# Side-chain swaps in a minibinder against NifW

The binder covered a largely helical surface of the bacterial nitrogenase-stabilizing/protective protein NifW, where phenylalanine, leucine and isoleucine side chains lay among charged and polar ones. The binder itself was a 64-residue, two-helix minibinder. All structures and binding effects described here were computed, not observed.

Target sequence: MVAEKTFTEFTKLTDAEDFLKFFNIDYDATFVNVNRLHILKQFSLLIQEVDKVFPDVSETEKLEKYQLALTEAYELFKTSSPLETKLFKVFQEPPKNIVLLDDLVKEAGV

Starting binder sequence: SEEEKLEAIEEVLGMVEDAIRWARRAIREARENGGNMEAVEVATMIARANIRDARILIKQLLKQ

A model of the two together, with the target as the first chain:
């Protein structure tokens, strides 16, 4: 039996690598080291939106949406390469693909 | 440059402040609306992660 992810286990996590491992997202350790705050900030923004849009879903469905949110946050910075003096500007503006939270729901439903 | 380091540290601290604000909002909402402790657990866990990651980066920035 594949181990099921629980909300209690999720709330015990401590850093960006823990989140990526919990959701079984393959990641580059050096990339995460450099981009961890951007990834975490974007993740935080996305899960706040998930909680607003889907306040009544089961814990399992919520974790599935969180998994999609973290995948999107990680992939955003892989394609953007945002590390400059203004490395945090992406956190102030939603990425174009992120405004598609409804599409994240559709992909999760497929 | 030292100015770039200071700006980076300020932006890191700003992200910690945002995470703490979210956690405090979740607590206020739990008090007012009958105790959504799940939202409090998530928000406080995210705030802890922000604090931990911020400490790592600030330590690195000040060491350089």
């Amino acid at each position: 039996m594949v181990a099921e992810k629980t909300f209690t286990e999720f709330t015990k996590l401590t850093d960006a690598e823990d989140f990526l491992k919990f959701f079984n997202i393959d990641y580059d350790a050096t990339f995460v080291n450099v981009n961890r705050l951007h990834i975490l900030k974007q993740f935080s923004l996305l899960i706040q939106e998930v909680d607003k849009v889907f306040p009544d879903v089961s814990e399992t469905e919520k974790l599935e949406k969180y998994q999609l949110a973290l995948t999107e946050a990680y992939e955003l910075f892989k394609t953007s390469s945002p590390l400059e003096t203004k490395l945090f500007k992406v956190f102030q503006e939603p990425p174009k693909n992120i405004v598609l939270l409804d599409d994240l729901v559709k992909e999760a439903g497929v | 440059s030292e100015e770039e380091k200071l700006e980076a540290i300020e932006e890191v601290l700003g992200m910690v402040e945002d995470a703490i604000r979210w956690a405090r909002r979740a607590i206020r909402e739990a008090r007012e609306n009958g105790g959504n402790m799940e939202a409090v657990e998530v928000a406080t866990m995210i705030a802890r992660a922000n604090i931990r990651d911020a400490r790592i980066l600030i330590k690195q920035l000040l060491k350089q």

At the outset, binder helix 1 lay against target L37, K41, I47, Q48 and F88. Helix 2 ran from target F7 and F10, past F19 and F43, to D15 and R36. Each variant was built on and compared with the baseline, meaning the best design up to that point.

## V42Y

With V42Y, the binder was predicted to bind less avidly than the starting design. Binder V42, in helix 2, had rested against target F7 and F10, and the tyrosine variant could not be placed reliably. The ring was probably too large for a space that suited valine. The starting design remained the baseline.

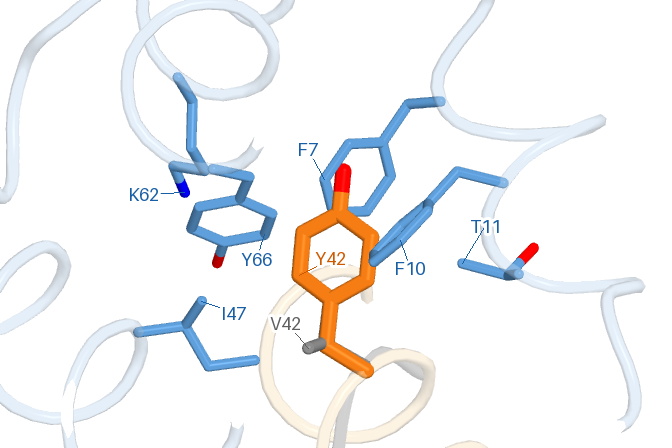
V42Y is overlaid on the earlier pose near target F7, F10 and I47, with the old side chain gray, the new one orange and target residues blue. Throughout, dashed lines are the polar contacts of just the one model drawn; only those that persist from model to model count as bonds in the text.

## M15E+N50E

After M15E+N50E, the binder showed a loss in computed affinity, and the pair was dropped. Binder M15 in helix 1 had leaned on target L37, while N50 in helix 2 had grazed target L40. No dependable pose emerged. Burying carboxylates beside leucines is costly and may explain the loss, although neither swap was tested alone.

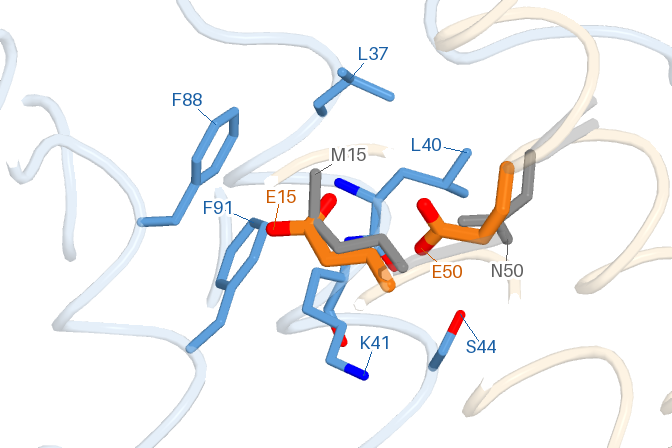
M15E+N50E is superimposed on the earlier pose beside target L37, L40 and K41.

## M15F

Following M15F, predicted binding was greatly enhanced. Where methionine had met only target L37, phenylalanine also reached H38 and K41, though binder I46 lost touch with target I47. The broad, rigid ring plausibly covered more of this target helix, including the hydrocarbon stem of the lysine. A preference for nonpolar bulk would also fit the earlier result with glutamate. M15F entered the baseline.

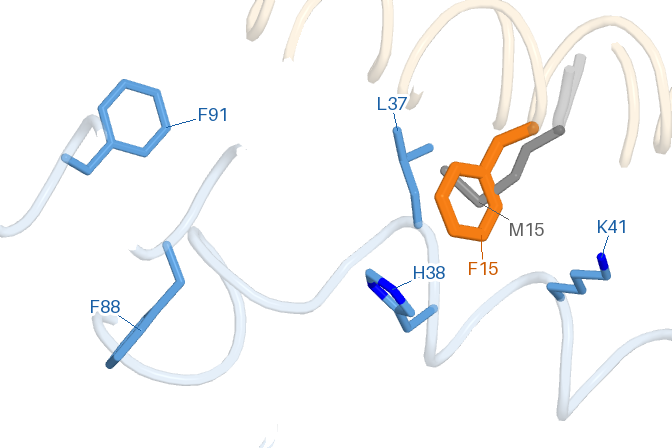
M15F is shown with target L37, H38 and K41.

## D53E

D53E produced weaker modelled binding and was not kept. In helix 2, binder D53 had formed a salt bridge with target R36 while sitting near the like-charged D15. Glutamate retained the bridge and added a hydrogen bond to the backbone of target A16, but it also approached target E17. Binder R52 and L57 lost their packing against target T14 and R36, respectively. Extra repulsion and disturbed neighbours may have outweighed the new bond.

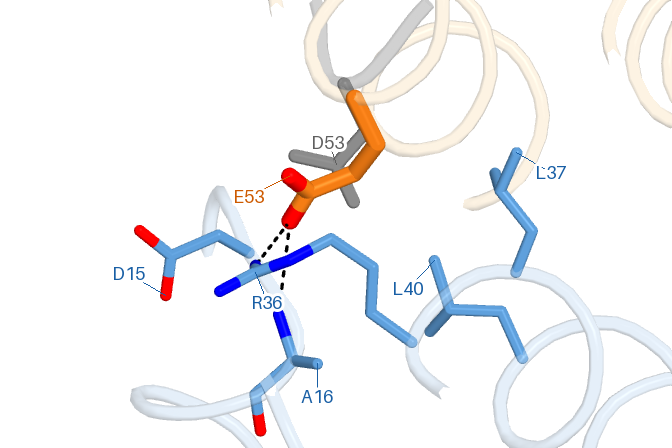
D53E is shown among target D15, A16 and R36.

## D18Y

The D18Y variant was expected to bind far less tightly than the baseline. Binder D18 in helix 1 had paired with the positive charge of target K41, whereas tyrosine found no lasting partner. The binder shifted: I46 and A49 left target F19, and R48 lost its hydrogen bond to the target T11 backbone. The salt bridge may therefore have helped position both helices. D18 stayed.

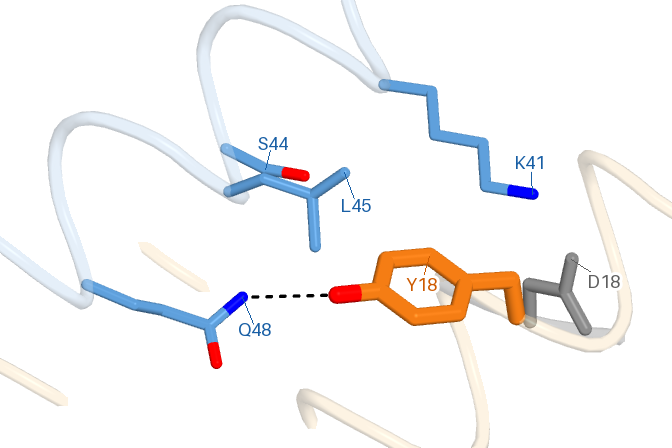
D18Y appears with target K41, S44 and Q48.

## I46F

With I46F, the binder was predicted to bind more avidly. In the baseline, this helix 2 isoleucine had touched target F19 and F43. Phenylalanine gave up F19 but spread across target L40, F43, S44 and I47, while binder V42 lost contact with target F10. The ring seemed to fill this mostly hydrophobic patch more completely, and I46F was carried forward.

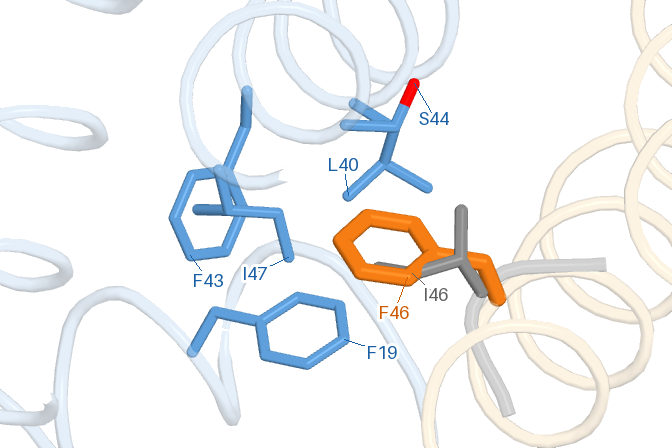
I46F is shown with target F19, L40, F43, S44 and I47.

## M45V+I56D

After M45V+I56D, computed affinity fell below the baseline's. Both swaps lay in helix 2. Valine kept methionine's contacts with target T11 and F19 but did not reach F10. Binder I56 had only brushed target N33 and R36, and aspartate engaged neither steadily. Binder R48 gained a hydrogen bond to the target L13 backbone, but R52 lost its salt bridge to target D15. Either reduced packing or the lost bridge could have contributed, and both swaps were discarded.

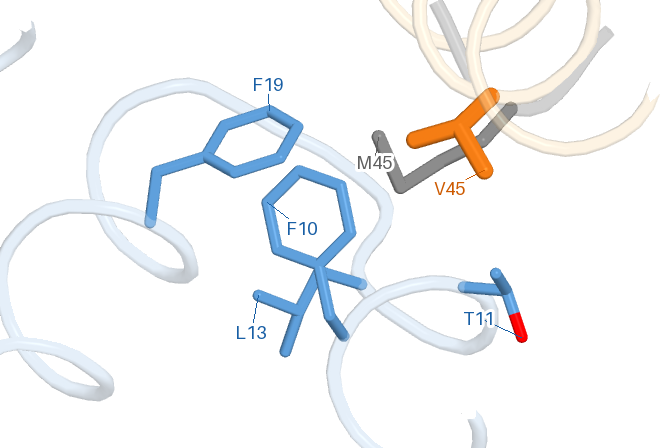
M45V is shown beside target F10, T11 and F19.

## E11V

Following E11V, predicted binding was sharply reduced. Binder E11 in helix 1 had made only glancing contact with target H38, K86 and L87, yet the valine variant had no trustworthy pose. Those light contacts did not explain so large a loss, though valine's lower helix propensity may have played a part. E11 was retained.

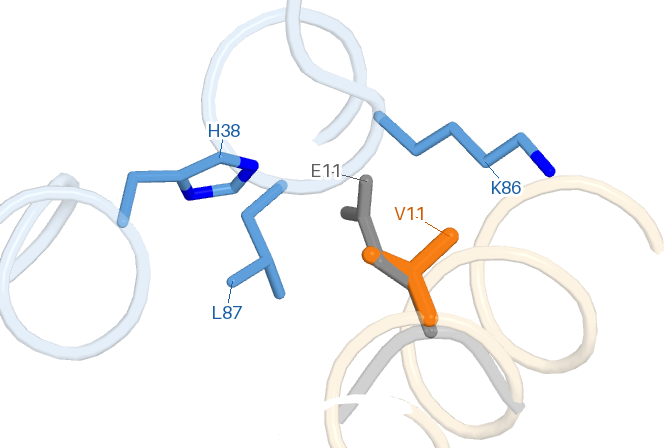
E11V is laid onto the earlier pose near target H38, K86 and L87.

## R52K+A54G

R52K+A54G produced tighter modelled binding and became the baseline. In helix 2, lysine preserved arginine's packing against target T14 and D15 and its salt bridge to D15, and added a hydrogen bond to T14. Binder position 54 skimmed target L37 before and after, while D53 lost its contact with that leucine. Lysine's compact charged tip may have suited the target loop better, but the gain could be assigned only to the pair.

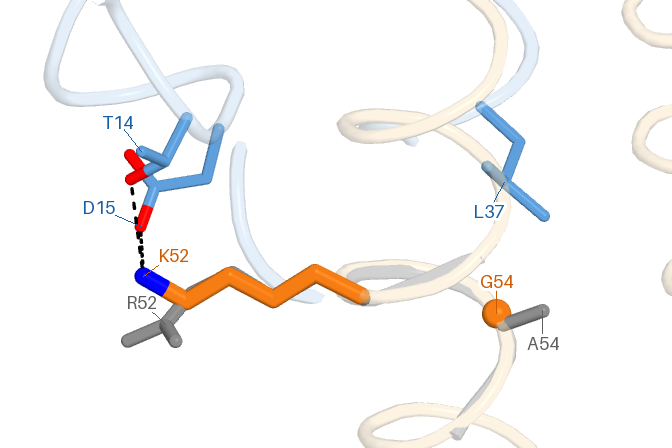
R52K+A54G is shown with target T14, D15 and L37.

## E7I

The E7I variant was expected to bind about as well as the baseline. Binder E7 in helix 1 had lain against target K86, and isoleucine made no persistent contact. That peripheral interaction apparently contributed little. The swap was not adopted.

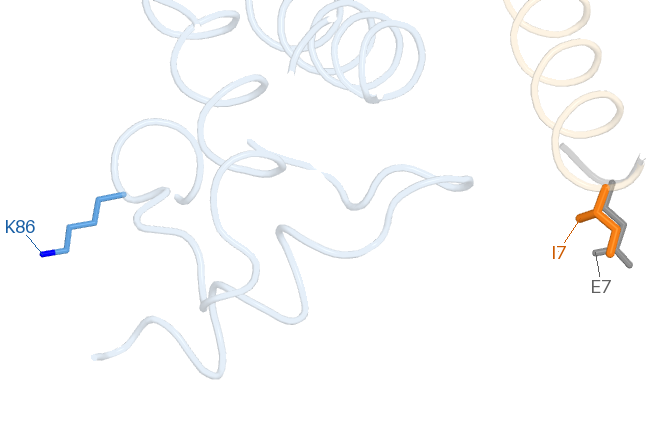
E7I appears next to target K86.

## D53Y+L57I

With D53Y+L57I, the binder was predicted to bind less avidly. Tyrosine hydrogen-bonded to target D15 but gave up aspartate's salt bridge to R36, its bond to the A16 backbone and its packing against L40. One turn along helix 2, isoleucine kept target L37 and exchanged R36 for F91. Helix 1 gained contacts elsewhere, while helix 2 lost interactions with target F7, F19 and T14. Losing the charge pair was a plausible cause, though it was not isolated. Neither swap was kept.

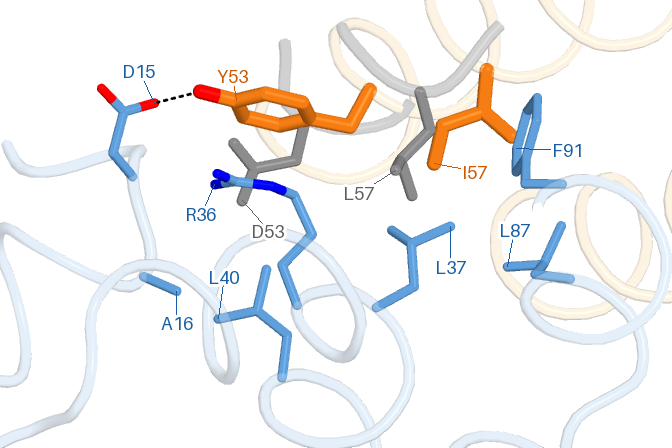
D53Y+L57I is shown among target D15, R36, L37 and F91.

## G35E

After G35E, the binder showed rough parity with the baseline in computed affinity. Position 35 lay in the binder's connecting loop, where neither residue held a contact with the target, so the added charge presumably had little to act on. Glycine stayed.

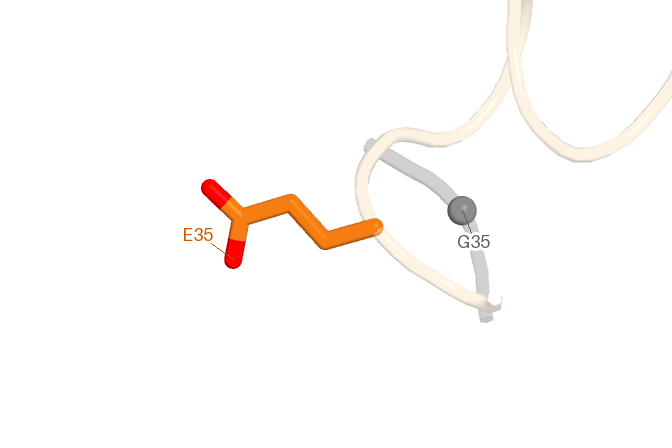
G35E is shown with no target residue close enough to draw.

## E41L+F46K

Following E41L+F46K, predicted binding was greatly reduced, and the baseline stood. In helix 2, binder E41 had touched target F7, and F46 had nestled against target F43, S44 and I47. The variant could not be positioned with confidence. Putting a charged lysine into that hydrophobic patch seemed the likelier problem, but E41L may have contributed.

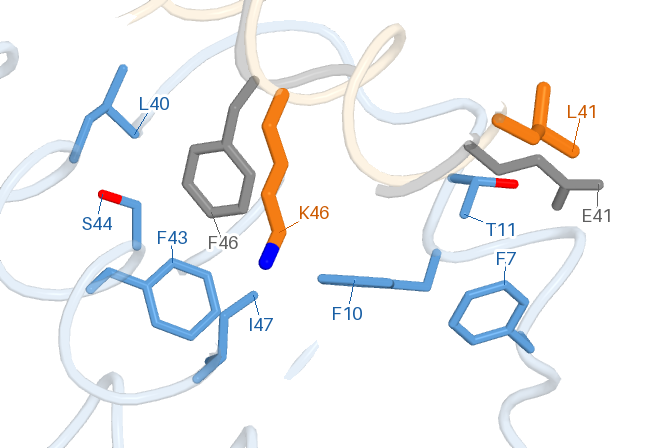
E41L+F46K is overlaid on the earlier pose near target F7, F43, S44 and I47.

## W22D+L61I

W22D+L61I produced tighter modelled binding, and both swaps were carried forward. In helix 1, tryptophan had lain against the polar target residues S44 and Q48, whereas aspartate formed a salt bridge with target K41. Near the end of helix 2, isoleucine kept target L87 but released V90 and F91. Binder A8, E11 and V42 gained packing against target V90, L87 and I47, respectively. The new charge pair and smaller side chain at 22 may have let the binder settle more closely, although the two swaps were not separated.

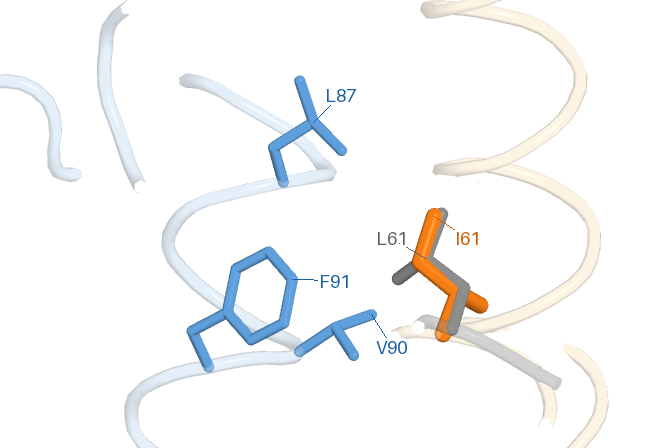
L61I is shown with target L87, V90 and F91.

## A8E

The A8E variant was expected to bind about as tightly as the baseline and was not kept. Binder A8 in helix 1 had sat against target K86, L87 and V90. Glutamate held none of these contacts, and binder E7 lost its packing, and E11 its backbone hydrogen bond, with target K86. Binder E4 also no longer lay near the like-charged target E93, which may have offset the losses.

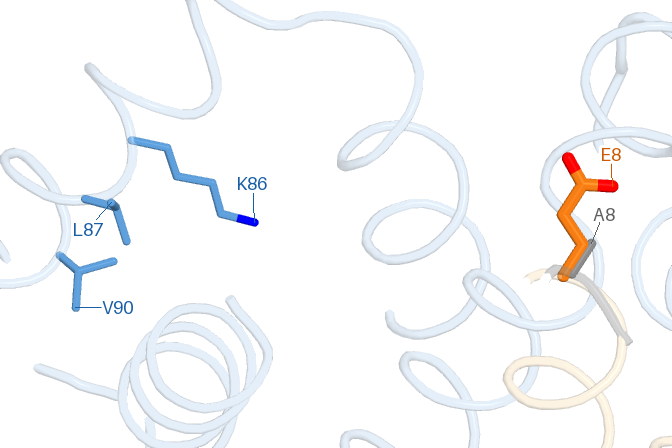
A8E appears beside target K86, L87 and V90.

## F46W+K52F

With F46W+K52F, the binder was predicted to bind far less avidly. Binder F46 had fitted against target F43, S44 and I47, and K52 had bonded to target T14 and D15. No reliable pose was found for the variant. Tryptophan may have overfilled the patch, and phenylalanine could supply neither of lysine's polar bonds. Either could have driven the loss, and both were dropped.

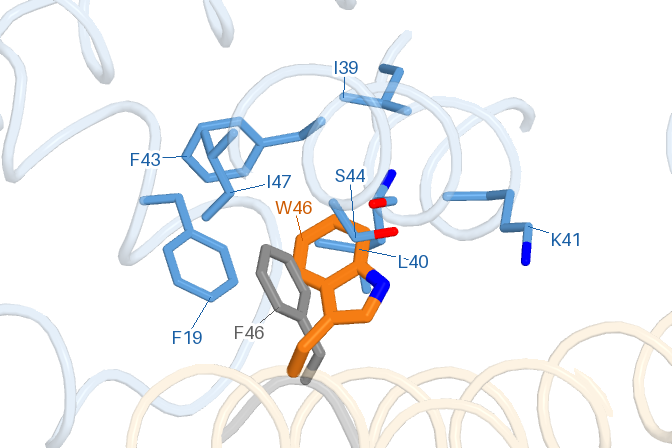
F46W is superimposed on the earlier pose among target F19, L40, F43 and I47.

## A8M

After A8M, computed affinity remained about level with the baseline's. Methionine touched target K86 but not L87 or V90, and binder E4, E7 and E11 lost the same interactions as with A8E. Position 8 thus seemed to tolerate both charged and nonpolar replacements without benefiting from either. Alanine stayed.

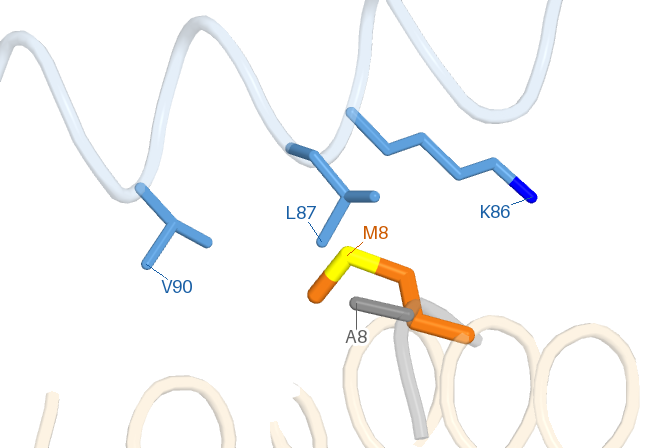
A8M is shown with target K86, L87 and V90.

## The best design

The best design carried M15F+W22D+I46F+R52K+A54G+L61I. It was predicted to bind far better than the starting design, and its interface was modelled with confidence.

Final binder sequence: SEEEKLEAIEEVLGFVEDAIRDARRAIREARENGGNMEAVEVATMFARANIKDGRILIKQILKQ

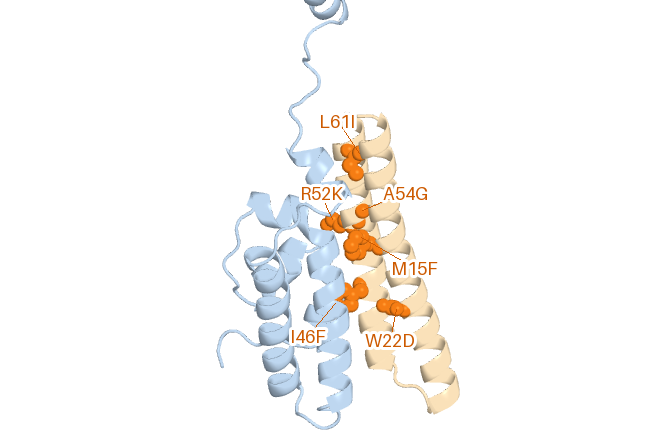
The whole final complex is shown with the target pale blue, the binder pale orange and the side chains that differ from the start as orange spheres.

## What NifW wanted from a binder

The predictions favored phenylalanine at two binder positions, each supported by a single swap: 15, against target L37, H38 and K41, and 46, against target F43, S44 and I47. Binder V42, M45, A49 and L57 extended the nonpolar face along helix 2.

Around that core, they favored complementary charges: aspartate at binder 53 for target R36, lysine at 52 for target T14 and D15, and aspartates at 18 and 22, each of which paired with target K41 at some stage. The support for binder K52 and D22 came only from paired swaps. Glutamate at binder 11 was also worth keeping, and in the final model it hydrogen-bonded to the backbone of target K86 and L87. Binder positions 7, 8 and 35 tolerated the swaps tried.

The predictions disfavored tyrosine at binder 18 or 42, valine at 11, and even the modest lengthening of D53 to glutamate. Paired swaps argued, less directly, against charge at 15 or 46, tryptophan at 46, a shorter side chain at 45, and aromatic rings in place of the charges at 52 and 53.